The target is a dynein light chain from Alveolata: MFAKRGRFECQGVISLFKNERRSFCEVAQFIKKEFDKAFQGAWHVFVGKHFGAWVTYEAHKLVYFHIGQAGFLIYKHG

The starting binder is a 125-residue nanobody: QVQLVESGGGSVQAGGSLRLSCAASGKTSSIAIMGWFRQAPGKEREGVAALFVLSGVAYYADSVKGRFTVSLDNAKNTVYLQMNSLKPEDTALYYCAAIAVHRDSSGRYSPDMYWGQGTQVTVSA

Modelled complex:
């Protein structure tokens, strides 16, 4: 039986850029918070150079794009 | 629906500057992210910059950081890309893109991505 609902929160695992103090996880958190606030529901965001994803999206579309080497996956599930 | 029209491309010498514009029309209130992408001949399209419209925060590719600046004019629904210190490697077809979040027929929010036609930037040595 599923007895818990968890969320993964950022740990600052990506080092700071020379002139910026943002990790990929902090960028993802920022996007998620803004989307949740503006568009109701639960948004899910992945940001990183290399990742695999297998997600349920049959009821919702998703978008995926890169800025430089950073990939951004954004979708709604709920 | 969202339509995007780029302008401002052209030819400049290395070290020069250009400002690209992207005018958005249609359901522009649904736009959450505006971005700039480019594609050089024989290469894959690459993202250059993104602007998170809700916060005004920008994210840049390392190759253009410090030289390119993205900005938004909310009154005109227009995003700009200021390109300074241009290099021959910046030569490409530049596309504006938008991520808009729409309510579908079932009332759920879903994101979708829209593209402009592109504007050519050519930087000669």

Residues are numbered sequentially along each chain, not by an antibody scheme, and belong to the binder unless labelled as the target's. However plausible they seem, all structures and binding effects here are predictions, not measurements.

The site combines a target helix bearing F30, I31, E34, F35 and F39 with target strands bearing W43, V63, F65 and I67. Beside this mostly hydrophobic surface runs the target's E58–L62 loop. CDR1 and CDR2 meet the helix and strands, framework F37 rests on target F65 and I67, and CDR3 reaches target W43 and K61.

Trial 1 makes F52L/I99V, and predicted affinity improves on the starting design. In CDR2, F52 contacts only target I31, whereas L52 fits against target F30, I31 and E34. Nearby, V53 and L54 gain backbone hydrogen bonds to target E34. In CDR3, V99 keeps target V63 but loses target F65. Leucine may let CDR2 settle against the helix, though neither edit is tested alone. Both enter the parent sequence, the best design so far, on which each trial builds.

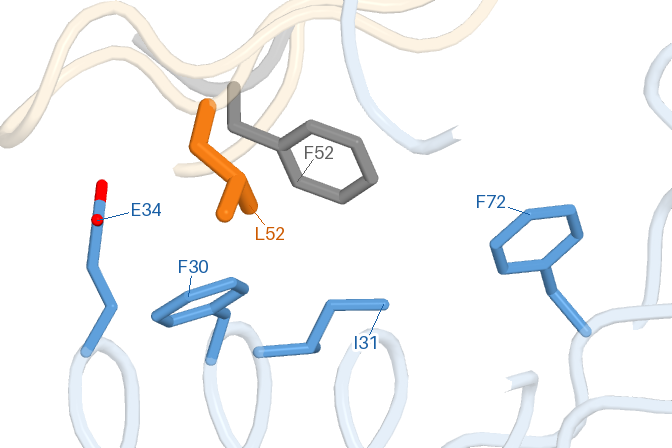
F52L, with the old side chain gray, the new one orange, and target F30, I31, E34 and F72 blue. Only one of the repeated predictions is pictured each time, with dashes for its possible hydrogen bonds; only those that persist from model to model count as bonds in the text.

In trial 2, the computed verdict on L54I/V57N is much worse binding. In the parent sequence, L54 lies against target E34, while V57 has no steady partner. The variant cannot be placed reliably, so no new contacts explain the loss.

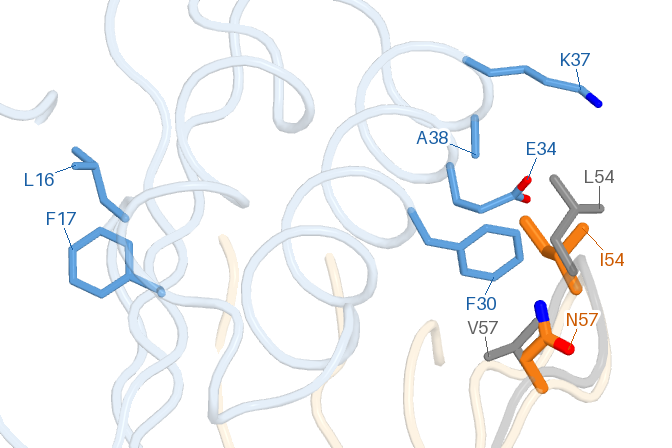
L54I/V57N near target F30, E34, K37 and A38.

Trial 3, R108Q/M113K, yields a binder expected to grip far less firmly than the parent sequence. In CDR3, position 108 trades contact with target E58 for a hydrogen bond to target K61, which loses its salt bridge with binder D112. M113 covers target V63 and F65, whereas K113 hydrogen-bonds to the backbone of target Y64. Putting a charge beside this hydrophobic patch is plausibly costly.

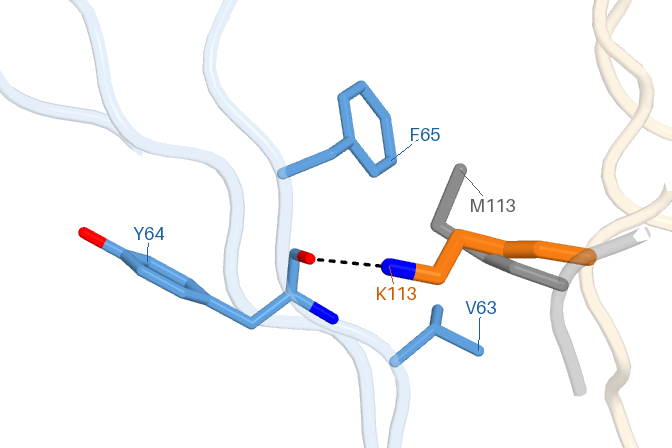
M113K beside target V63, Y64 and F65.

Trial 4 examines S55Y/Y109E, and the result is a large predicted loss of binding. The original S55 hydrogen-bonds to target E34, and Y109 lies against target F39, Q40 and K76. No dependable pose emerges. Tyrosine might crowd the serine's position, and glutamate might suit an aromatic neighbor poorly.

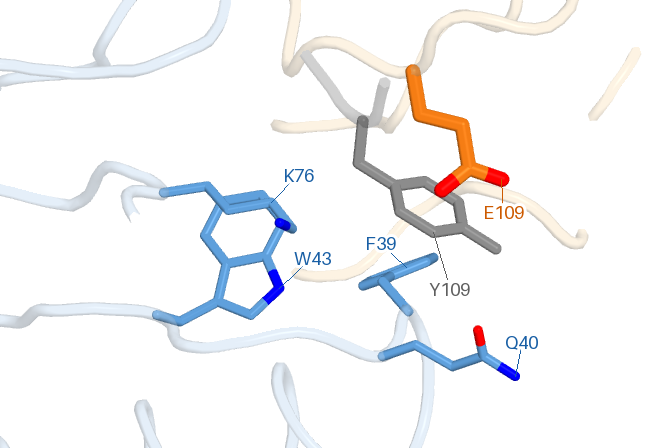
Y109E laid onto the earlier pose, with target F39, Q40, W43 and K76.

With L54H/V57L in trial 5, modelled affinity stays about level with the parent sequence. H54 retains leucine's contacts with target E34 and adds a hydrogen bond, while L57 reaches target F30. Extra contacts need not bring a net benefit, and the edits are not kept.

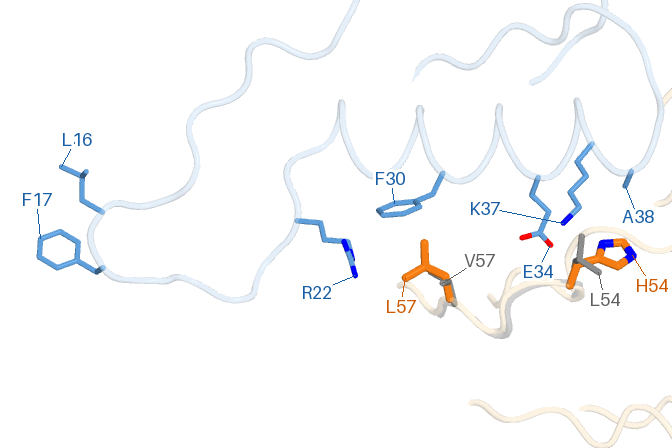
L54H/V57L near target F30, E34 and A38.

For trial 6, R108S/P111Y, predicted binding worsens sharply. In the parent sequence, R108 touches target E58, and P111 nestles among target W43, K61, L62 and V63. The variant's placement is uncertain, but compact, rigid proline may shape CDR3 in a way tyrosine cannot.

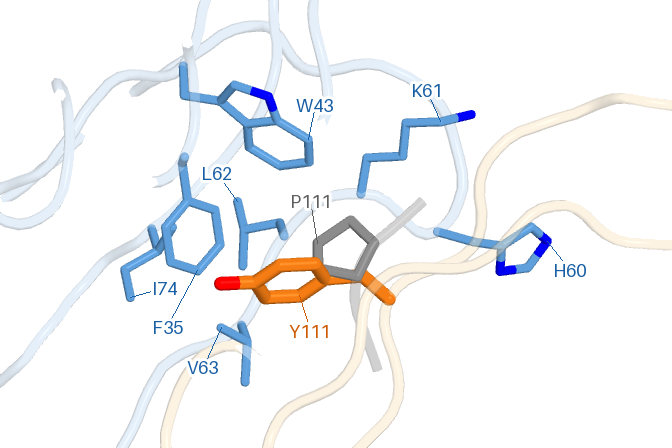
P111Y among target W43, K61, L62 and V63.

Trial 7, R108K/P111Y, gives a binder predicted to hold far less firmly than the parent sequence, again without a reliable pose. Preserving the positive charge near target E58 brings no rescue. Suspicion therefore falls on the shared P111Y, although it is never tested alone.

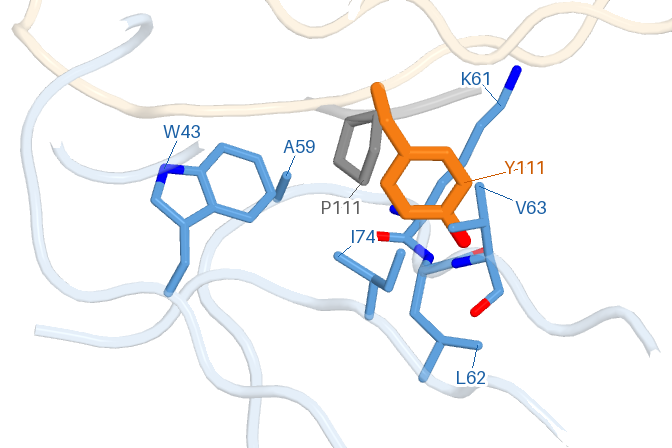
P111Y laid onto the earlier pose, with target W43, K61, L62 and V63.

Trial 8 tests V57I/V101M and finds a loss in computed binding. I57 gains contact with target F30, and M101 meets the same target residues as valine: F35, F39 and W43. Elsewhere, V53 loses its backbone hydrogen bond to target E34. The longer methionine may fit this aromatic cluster less neatly, but the contacts do not settle the cause.

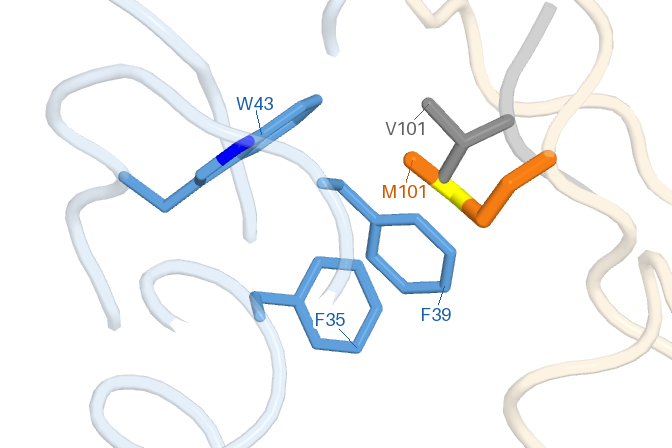
V101M against target F35, F39 and W43.

Trial 9 introduces L54R/Y109Q, and predicted affinity rises above that of the parent sequence. R54 keeps the backbone hydrogen bond and packing with target E34 and extends to target A38. Q109 still touches target F39 and K76, and now hydrogen-bonds to the backbone of target Q40. Arginine's length and charge may suit the helix near that glutamate, though no salt bridge appears. Both edits carry forward.

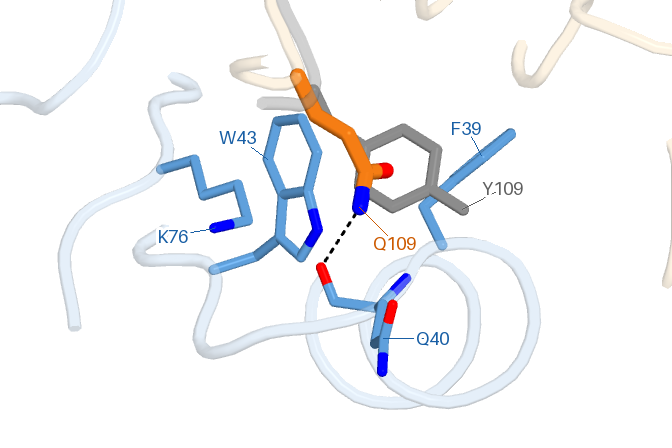
Y109Q beside target F39, Q40, W43 and K76.

In trial 10, the modelled verdict on I33K/Y59S is far weaker binding. In the parent sequence, I33 in CDR1 touches target F35, and Y59 in CDR2 spans target V27, I67, A70 and F72. The variant has no trustworthy pose. Adding charge at one hydrophobic contact and removing a ring from another could each do harm.

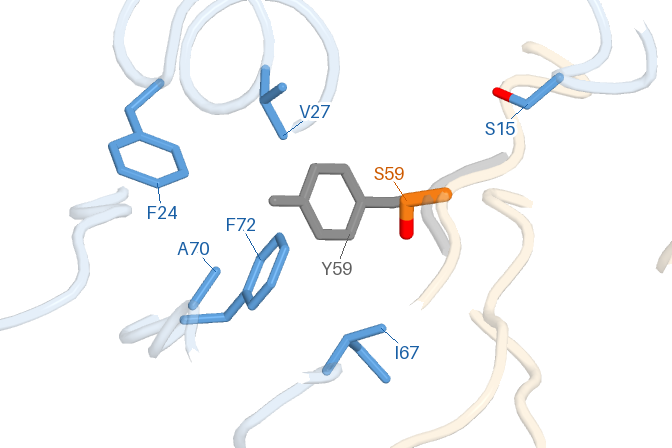
Y59S laid onto the earlier pose, with target V27, I67, A70 and F72.

Trial 11, L52F/R54K, produces a binder expected to grip less firmly than the parent sequence. F52 keeps target F30 and I31 but loses target E34, and K54 only grazes target E34 and A38. S55 also loses its backbone hydrogen bond to that glutamate. Since charge is unchanged, the fit of CDR2 seems the likelier explanation.

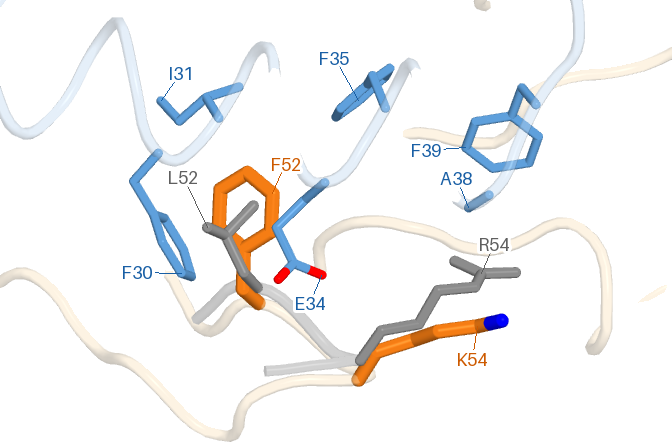
L52F/R54K along target F30, I31, E34 and A38.

Trial 12 examines S30F/Q109R, with a predicted loss of binding as the result. In CDR1, S30 brushes target F39, while F30 finds no steady partner. R109 exchanges glutamine's contacts for hydrogen bonds with target A38 and K61. The whole binder shifts and A32 leaves target F39, so the new bonds may come at the expense of overall fit.

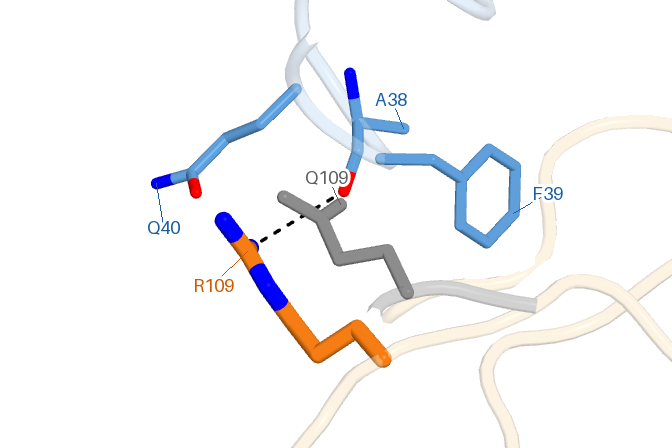
Q109R near target A38, F39 and Q40, with the old binder laid onto the new pose.

With Q109A/S110W in trial 13, computed affinity improves on the parent sequence. S110 only skims target A59, H60 and K61, whereas W110 lies against all three. A109 gives up target F39 and Q40, keeps target K76 and makes a backbone hydrogen bond to target E58. Meanwhile, R54 and R103 gain contacts with target F39. The broad tryptophan ring plausibly covers the loop while alanine leaves it room. Both edits are kept.

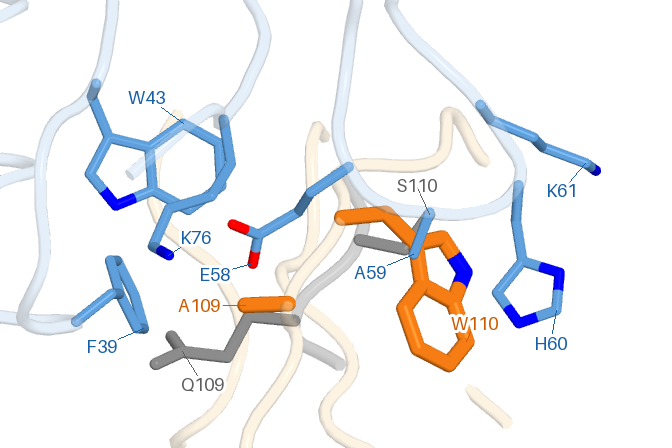
Q109A/S110W with target E58, A59, H60, K61 and K76.

For trial 14, A32L/W110F, predicted binding worsens. In CDR1, L32 adds target A38 to alanine's contacts with target F35 and F39, while the smaller ring of F110 loses target A59. The pose shifts, and R54 loses its backbone hydrogen bond to target E34. Either crowding at the helix or reduced loop coverage could be responsible.

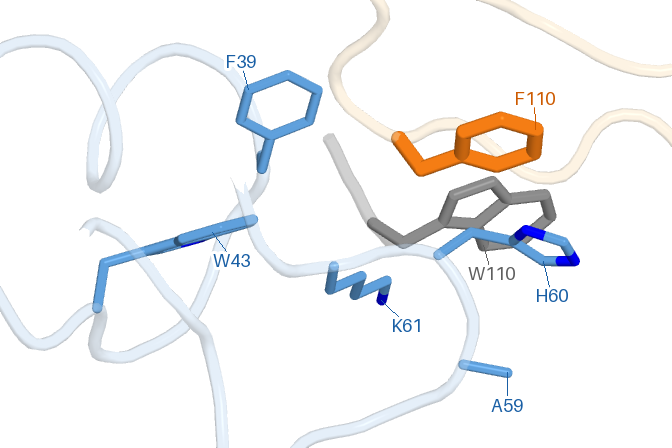
W110F beside target A59, H60 and K61.

Trial 15, L52F/W110S, yields a binder modelled to hold far less firmly than the parent sequence. F52 again loses target E34, and S110 merely grazes target K61. R54 also loses its contacts with target E34 and F39. These two reversions appear to loosen the helix and loop contacts together.

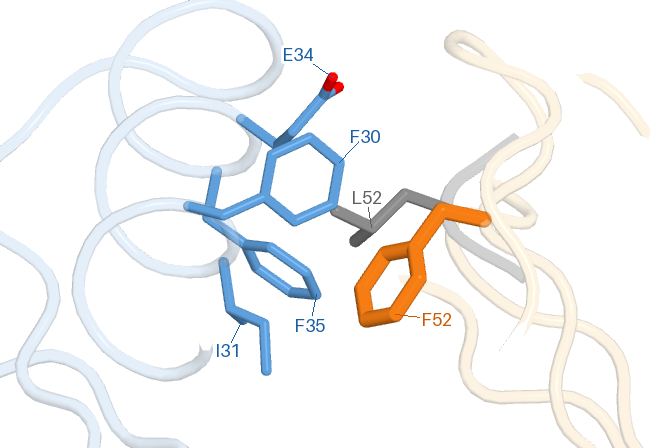
L52F against target F30, I31, E34 and F35.

Trial 16 tests A32E/S55K and finds a large loss in expected binding. No pose is reliable, so only the old contacts offer clues. Glutamate brings charge to where A32 meets target F35 and F39. Lysine, despite its complementary charge, may be too long to reproduce serine's hydrogen bonding with target E34.

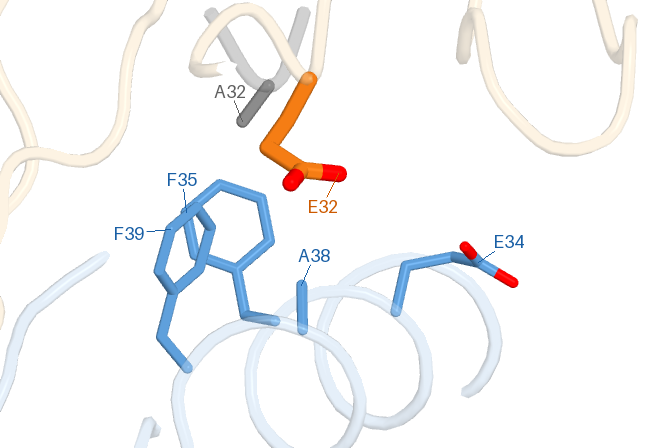
A32E near target E34, F35, A38 and F39.

Trial 17 makes A32L/W110E, and predicted affinity falls far below that of the parent sequence. L32 again reaches target A38 and the pose shifts, while E110 retains only target H60. Trial 14 differs only at position 110 and loses less, which suggests that an aromatic ring suits this loop better than an acid.

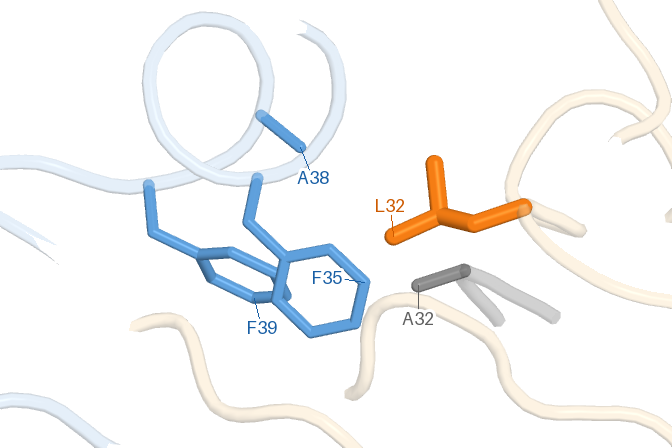
A32L against target F35, A38 and F39.

In trial 18, the computed verdict on L52I/P111H is much worse binding. I52 loses target I31. H111 keeps proline's partners and adds hydrogen bonds to the backbone of target H60 and V63. Elsewhere, F37 leaves target I67, and backbone hydrogen bonds from G47 to target H66 and from R54 to target E34 disappear. Local gains may thus disturb distant parts of the interface.

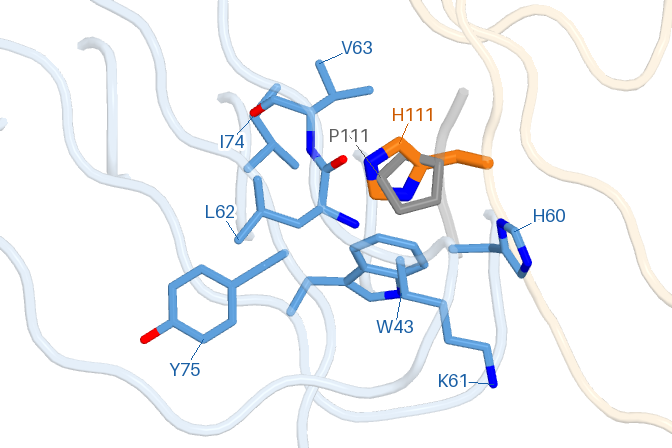
P111H among target W43, H60, K61, L62 and V63.

The best design comes from trial 13 and carries F52L/L54R/I99V/Y109A/S110W relative to the start. It is predicted to bind far better than the starting nanobody, with a confidently modelled interface.

Its sequence is: QVQLVESGGGSVQAGGSLRLSCAASGKTSSIAIMGWFRQAPGKEREGVAALLVRSGVAYYADSVKGRFTVSLDNAKNTVYLQMNSLKPEDTALYYCAAVAVHRDSSGRAWPDMYWGQGTQVTVSA

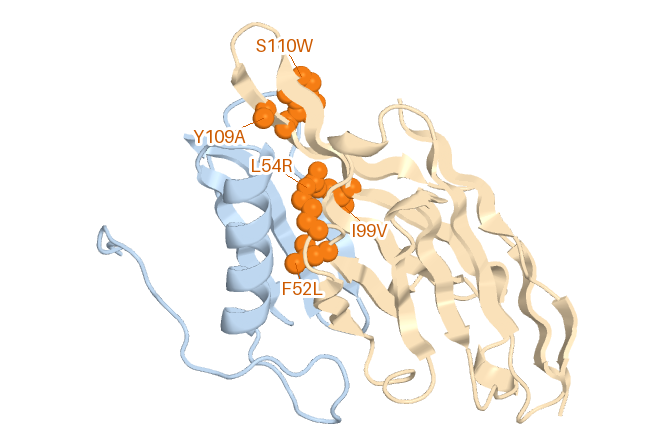
The final complex, with the target pale blue, the binder pale orange and side chains that differ from the start as orange spheres.

Because the edits come in pairs, preferences at single positions remain inferences. Along the target helix, the predictions favor leucine at binder position 52, a long arginine at 54 and a small serine at 55, with the CDR2 backbone hydrogen-bonded to target E34. Around target F35 and F39, they favor modest nonpolar side chains, as in A32, I33 and V101. Over the strands, the favored designs keep aromatic F37 and Y59 and hydrophobic M113. At the target loop, they combine a small A109, a broad aromatic W110, a compact P111 and an acidic D112 paired with target K61.

The predictions disfavor variants that put charge on the hydrophobic contacts at binder positions 32, 33 or 113, add bulk at 32, 55, 101 or 111, replace L52 with phenylalanine or isoleucine, or shrink W110. They also caution against judging an edit by its new contacts without checking what the rest of the binder loses.